Client: What are the target and the starting design, and how do they fit together?

Consultant: The target is the bacterial UPF0102 protein FDZ69_08450: MTEARLSLGRLGEDLAVRHLEQRGFTILARNHRTPVGELDIVARDRSHLLFIEVKTRRSTAFGVPAEAVGARKQRQIVRAAQWYLASRRFPDLQPRFDVIAVIAGRGEPAVTHIANAFGL

The starting design is a helical minibinder: MRRIYSYLRLFSPRIQRELRRAAARGATREELIEKLRKILRDMGMEDVFSDRQLEKIVEELLRE

This is the structural model for those sequences.
């Protein structure tokens, strides 16, 4: 993994966190590790507990969909959410699985928040 | 002893209501397990829960 890709991932996650904070979400965890995988961002509002996968790419002319999360990754995230919840209580919050897609090109970054992107 | 979390809560509210409705109409433990497996299979998530976890979900549904 190149330094540029590590920096791009970090930039995308920082932009996603800013997006969430500006909209009143509380960040509960970043890069939370579990035995079955990592959760990029865990956040909440008044009614939802959000498990957020961040997808970052540079702007390209080819228009590759940035928001898609493959089935294997979706299963991994749901299992990681189970681990996160194993020792924590959120009785008034409904878990939800979101994607934040970030296009970090030459201009101002584009952030797209896809609520309920996948789940049970 | 405190309950830490509920596996049922990981499902969307619509799926939770569907499962609760089936239990309220008298679905057996086995029927609820099969219904859960079908729901998970249809969404490609069949292996996300172990058999024990599915049993705990059904136990929760039957307690309501």
């Amino acid at each position: 993994m190149t330094e540029a890709r590590l920096s791009l991932g970090r930039l995308g996650e920082d932009l996603a966190v800013r997006h969430l904070e500006q909209r009143g979400f509380t960040i509960l965890a970043r890069n939370h590790r579990t035995p079955v995988g990592e959760l990029d961002i865990v956040a909440r509002d008044r009614s939802h507990l959000l498990f957020i996968e961040v997808k970052t790419r540079r702007s390209t002319a080819f228009g590759v969909p940035a928001e898609a999360v493959g089935a294997r990754k979706q299963r991994q995230i749901v299992r990681a959410a189970q681990w996160y919840l194993a020792s924590r209580r959120f009785p008034d919050l409904q878990p939800r699985f979101d994607v934040i897609a970030v296009i970090a090109g030459r201009g101002e970054p584009a952030v797209t928040h896809i609520a309920n992107a996948f789940g049970l | 002893m405190r309950r830490i979390y509920s596996y049922l809560r990981l499902f969307s509210p619509r799926i939770q209501r569907e499962l609760r409705r089936a239990a309220a109409r008298g679905a057996t433990r086995e029927e609820l397990i099969e219904k859960l497996r079908k729901i998970l299979r249809d969404m490609g998530m069949e292996d996300v829960f172990s058999d024990r976890q599915l049993e705990k979900i059904v136990e929760e549904l039957l307690r309501e």

All structures and outcomes here are computed, not measured. The binder's first helix and the following loop lie against target L85, Q94, P95 and L120. The loop after its third helix meets a target helix at R75, V78 and Q82.

Client: The first trial is I4G/F11Y/S12R/S50T. Binder I4 touches target R88, F11 and S12 hold target Q94 and L120, and S50 has no steady partner. Will these replacements let the binder engage more strongly?

Consultant: No, far less strongly, the prediction says. No reliable pose emerges, and the blame can't be assigned to one replacement. The starting design remains the reference, the best so far.

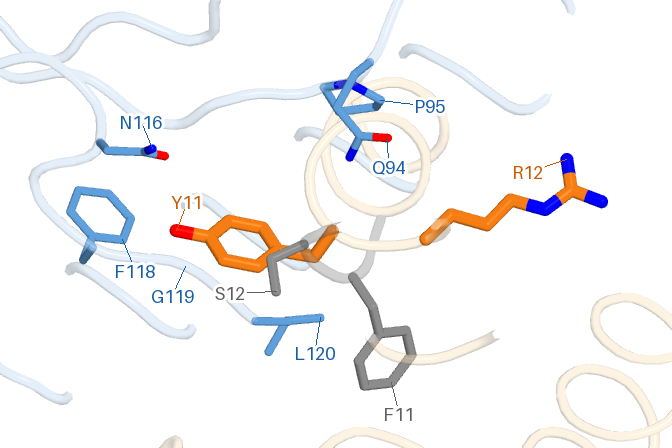
F11Y/S12R overlaid on the earlier pose near target Q94 and L120, with old side chains gray, new ones orange and target residues blue. Each close-up shows one of several predicted models, with close polar atoms joined by dashes; a bond that most other predictions lack is treated as absent in the text.

Client: Binder D47 forms a salt bridge with target R75. What's D47W likely to do to binding?

Consultant: Likely diminish it greatly, leaving no dependable pose. Tryptophan removes the negative charge and adds a bulky ring, and either could suit this arginine-bearing surface poorly.

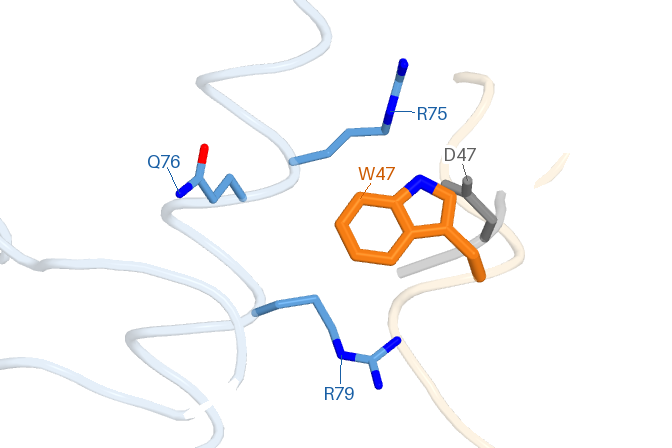
D47W beside target R75, Q76 and R79.

Client: Binder R3 has no steady contact, Y5 touches target A86, D47 pairs with target R75, and V48 meets target R75, V78 and Q82. Should R3K/Y5F/D47S/V48K be considered a gain-of-binding variant?

Consultant: No, it is predicted to lose binding heavily, and its placement is uncertain. Removing an acid and adding lysine near target arginines may cause repulsion, though neither replacement is isolated.

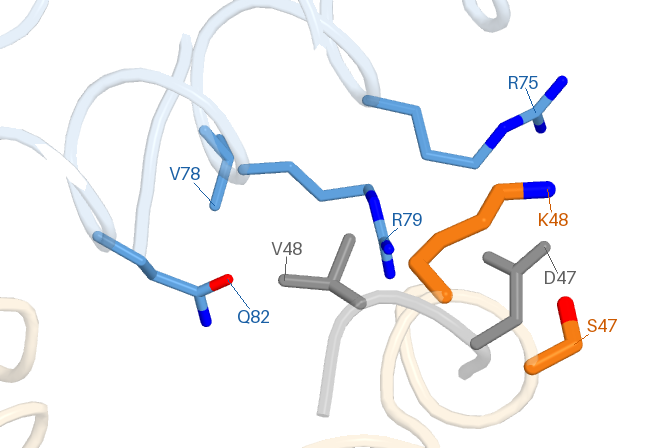
V48K/D47S with target R75, V78, R79 and Q82.

Client: Binder I4 touches target R88, S12 bonds to target L120 backbone to backbone, and M43 and F49 flank that leucine, with F49 also reaching target Q82. Tell me whether I4A/S12G/M43N/F49L gains or loses affinity.

Consultant: It loses much of its predicted affinity, with no settled pose. A looser loop or thinner packing around target L120 might contribute, but the effects can't be separated.

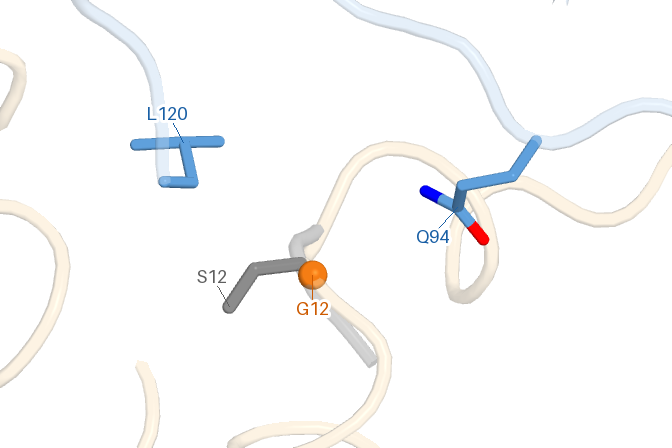
S12G near target Q94 and L120.

Client: What's the binding outcome of I4G/L10V/F11L/M43W? Binder I4 meets target R88, L10 rests on target Q82, L85 and P95, and F11 and M43 touch target L120.

Consultant: A large predicted reduction, without a trustworthy pose. The replacements at binder 10, 11 and 43 stay hydrophobic, so shape may matter as well as greasiness.

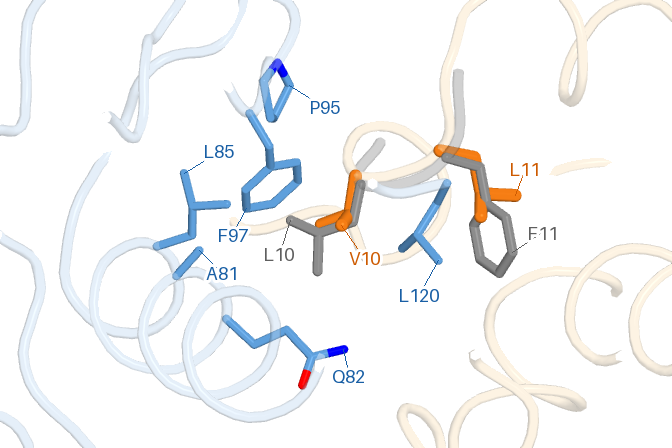
L10V/F11L among target L85, P95, F97 and L120.

Client: Binder M1 has no steady partner, while F11 lies against target L120 and bonds through its backbone to target Q94. Is it correct to say that M1Q/F11Y outperforms the reference?

Consultant: Incorrect; it is predicted to underperform badly, with no convincing pose. Tyrosine is the likelier cause, since its hydroxyl may be hard to accommodate at the interface, but that is an inference.

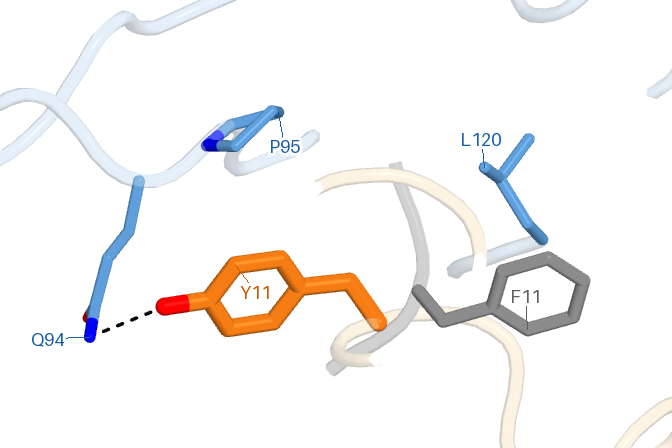
F11Y beside target Q94, P95 and L120.

Client: Binder L10 nestles against target Q82, L85 and P95. Will L10E let the binder engage more strongly?

Consultant: No, much less strongly in the model, which yields no clear pose. Burying a charged carboxylate in this mostly nonpolar patch would probably cost too much lost hydration.

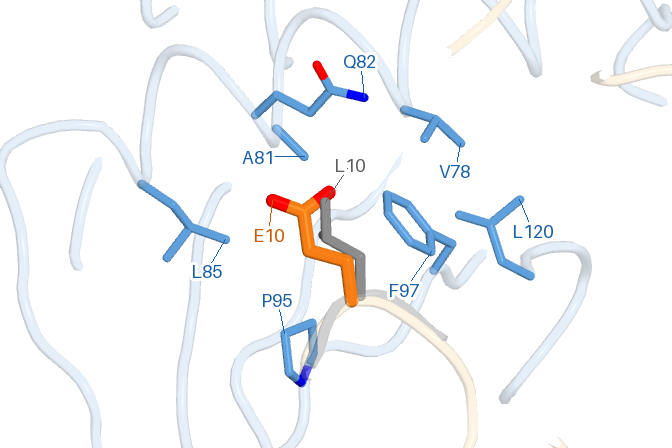
L10E overlaid on the earlier pose among target Q82, L85, P95 and F97.

Client: What's F11I likely to do to binding, given binder F11's contacts with target Q94 and L120?

Consultant: Likely diminish it. Isoleucine still touches target L120, and binder L10 gains target F97, but the hydrogen bonds from binder 11 and Q16 to target Q94 disappear. The branched side chain may seat the loop differently from a flat ring.

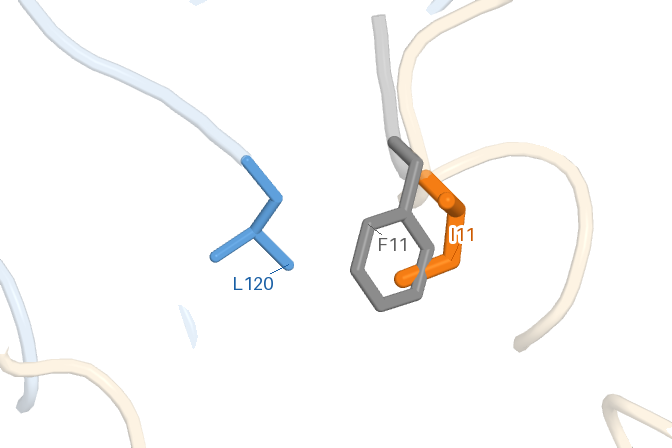
F11I against target L120.

Client: Binder R3 makes no lasting target contact. Should R3A be considered a gain-of-binding variant?

Consultant: No, predicted binding is neutral, so the reference stays. Alanine finds no partner either, which suggests this position lies outside the interface.

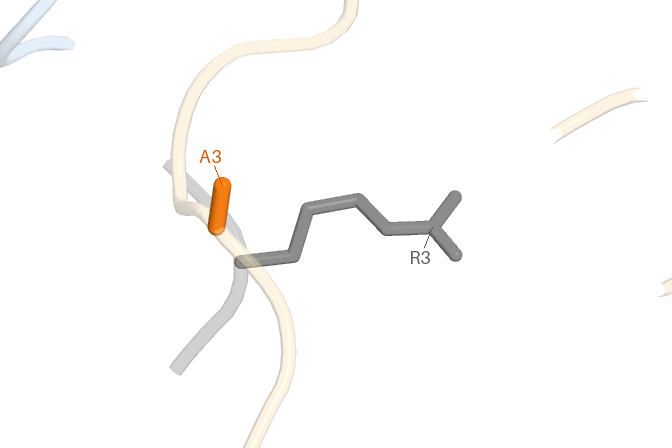
R3A, with no target residue close enough to draw.

Client: Binder S12 shares a backbone hydrogen bond with target L120. Tell me whether S12A gains or loses affinity.

Consultant: It loses affinity in the prediction. The bond goes, and alanine only grazes target Q94 and L120. Serine's hydroxyl may steady the turn into the second helix, positioning the backbone for that bond.

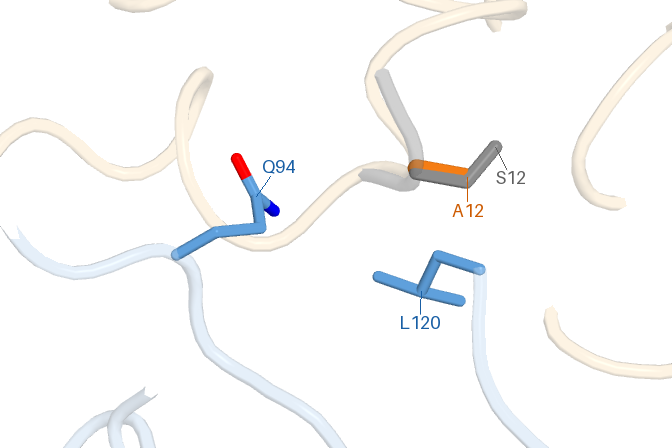
S12A near target Q94 and L120.

Client: Binder I4 and Y5 touch target R88 and A86, respectively; L40 brushes target L120, and F49 lies against target Q82 and L120. What's the binding outcome of I4R/Y5M/L40E/F49Y?

Consultant: A predicted reduction. Binder R4 skims target R89, M5 meets target L85, and E40 and Y49 keep their predecessors' partners. Binder L10 and M45 gain target F97 and G119, respectively, but D47 loses its salt bridge. That loss, or a charge near target L120, may outweigh the added packing.

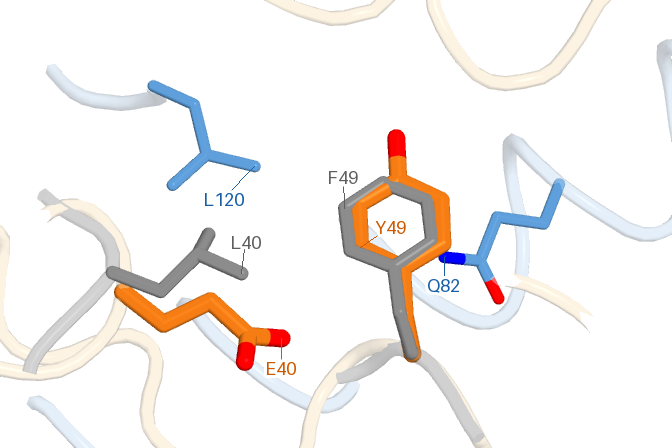
F49Y/L40E with target Q82 and L120.

Client: Binder L10 sits on target Q82, L85 and P95, and F11 on target Q94 and L120. Is it correct to say that L10A/F11Y outperforms the reference?

Consultant: Incorrect; it falls far short in the prediction, with no firm pose. Alanine probably leaves the patch underfilled, but the tyrosine is already suspect.

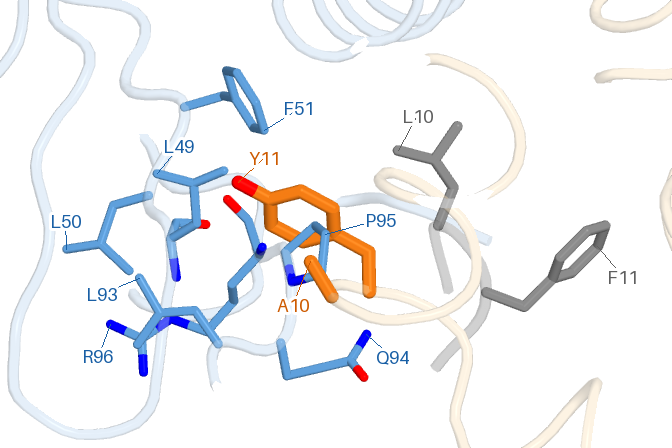
F11Y/L10A overlaid on the earlier pose near target F51, L93, Q94 and P95.

Client: Binder R9 bonds through its backbone to target Q94, next to L10 on the target's L85 patch. Will R9V/L10D let the binder engage more strongly?

Consultant: No, it is expected to engage far less strongly, and no credible pose appears. Aspartate plausibly shares glutamate's burial problem; valine's part is unknown.

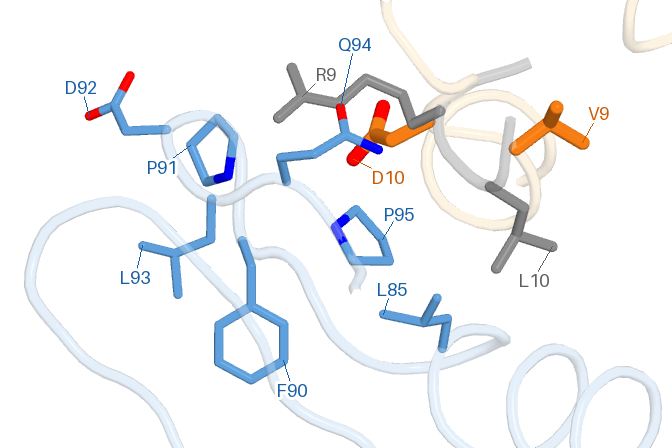
L10D/R9V overlaid on the earlier pose near target L85, L93, Q94 and P95.

Client: What's R3Q/Y5F/L10Q/Q16E likely to do to binding? Binder R3 is free, Y5 touches target A86, L10 covers the L85 patch on the target, and Q16 bonds to target Q94.

Consultant: Likely diminish it sharply, leaving the pose unresolved. Even an uncharged polar group may suit binder 10 poorly, although the other replacements could contribute.

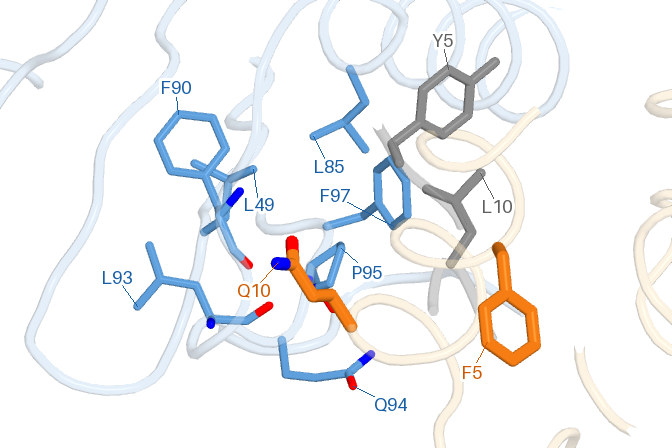
L10Q/Y5F overlaid on the earlier pose near target L85, P95 and F97.

Client: Should R3H, at that binder position without a steady partner, be considered a gain-of-binding variant?

Consultant: No, computed binding is neutral. Like alanine, histidine forms no stable contact, so there seems little to gain or lose here. The starting design is still the reference.

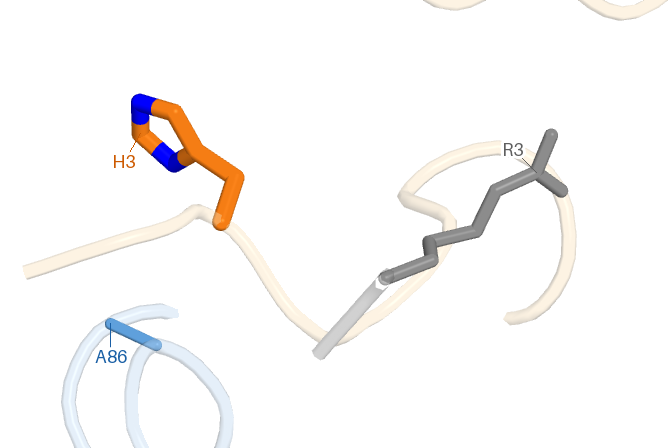
R3H near target A86, with the old binder overlaid on the new pose.

Client: Binder M1 and S6 lack steady contacts, R9's backbone bonds to target Q94, and M43 touches target L120. Tell me whether M1Q/S6I/R9K/M43N gains or loses affinity.

Consultant: It gains predicted affinity and becomes the reference. Binder I6 now leans on target L85. Binder K9 keeps the Q94 bond, adds hydrogen bonds to the backbone of target P91 and L93, and rests on target P95. Binder N43 retains target L120, which L40 also presses against, while Q1 stays free. Binder L10 trades target Q82 for F97. The added hydrophobic cover and lysine's bonds are plausible causes, but the credit belongs to the set.

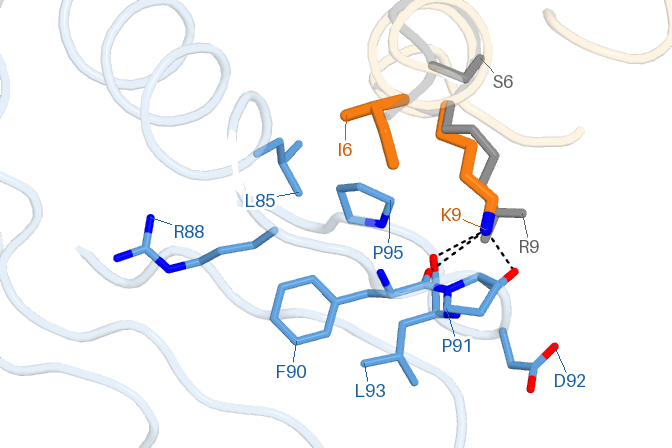
R9K/S6I with target L85, P91, L93 and P95.

Client: In this reference, binder I4 has no steady contact, and D47 has a backbone hydrogen bond to target R79. What's the binding outcome of I4G/D47E?

Consultant: A predicted improvement, so both replacements carry forward. Binder G4 has no partner and E47 only brushes target R79, so the contacts don't explain the gain. Glutamate does keep a negative charge near the target's arginines.

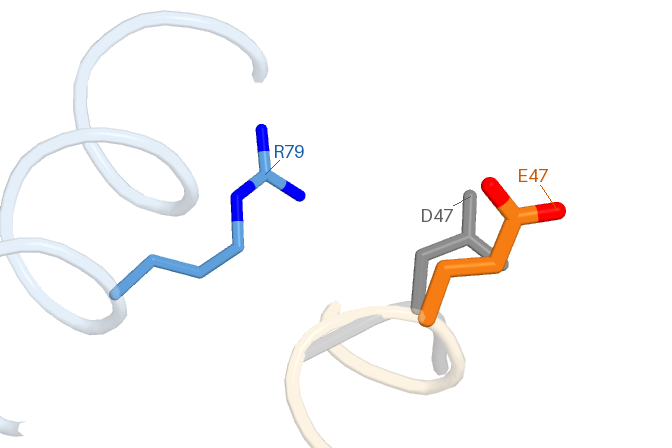
D47E beside target R79.

Client: Binder I15, in the second helix, just grazes target L120. Is it correct to say that I15N outperforms the reference?

Consultant: Correct; it is predicted to outperform the reference, and takes its place. Asparagine also only grazes target L120, while binder N43 gains target G119 and M45 leaves L120. A small rearrangement around the target's tail may help, but the cause is unclear.

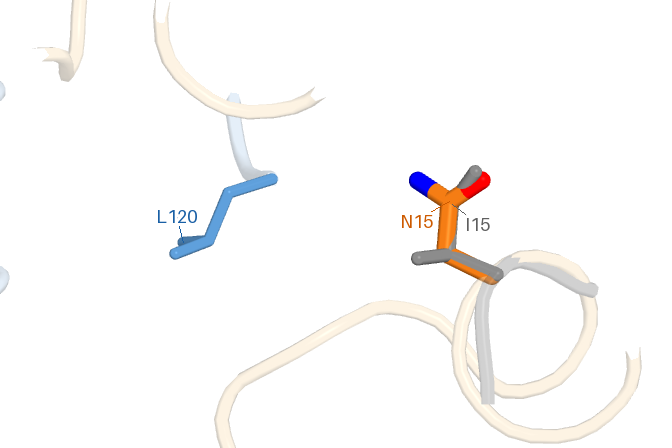
I15N near target L120.

Client: Binder L10 now contacts target Q82, L85, P95 and F97. Will L10M let the binder engage more strongly?

Consultant: No, about as strongly by prediction, and leucine stays. Methionine keeps target Q82 and L85 but swaps P95 and F97 for V78 and A81. Binder M45 regains target L120, and K9 slips off target P95. A flexible hydrophobic chain apparently fills the patch differently but comparably.

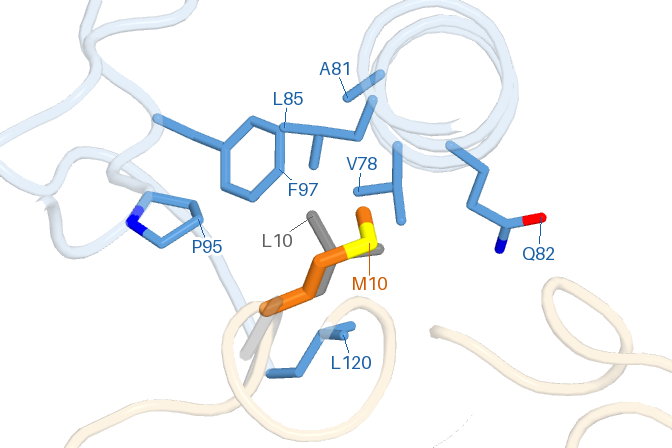
L10M among target V78, A81, Q82, L85, P95 and F97.

Client: Which design comes out best overall?

Consultant: The one carrying M1Q/I4G/S6I/R9K/I15N/M43N/D47E, which has a confidently modelled interface and is predicted to bind far better than the start: QRRGYIYLKLFSPRNQRELRRAAARGATREELIEKLRKILRDNGMEEVFSDRQLEKIVEELLRE

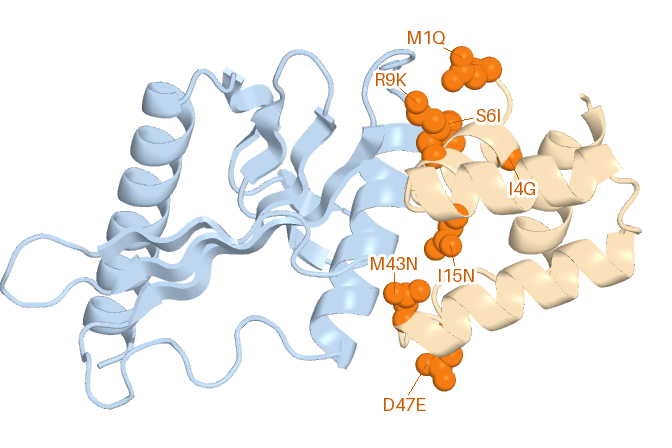
The final complex, with the target pale blue, the binder pale orange and side chains that differ from the start as orange spheres.

Client: What does this target want from a binder?

Consultant: The predictions favor leucine or methionine at binder 10, filling the patch around target L85, then phenylalanine at 11 and serine at 12 to hold target Q94 and L120. Binder Q16 also bonds to target Q94. Isoleucine at binder 6 and lysine at 9 extend that surface, though their support comes from a combined trial. Asparagine is favored over isoleucine at binder 15, while position 3 appears tolerant.

Along the target helix, the best model places hydrophobic binder M45 and V48 against target R75 and V78, with F49 between target Q82 and L120 and Q53 bonding to Q82. An acid suits binder 47, where the final glutamate forms a salt bridge with target R75.

The predictions argue against charge at binder 10, isoleucine at 11, alanine at 12 and tryptophan at 47. Tyrosine at 11, small or polar residues at 10, and lysine at 48 also look best avoided, although they appear only alongside other replacements.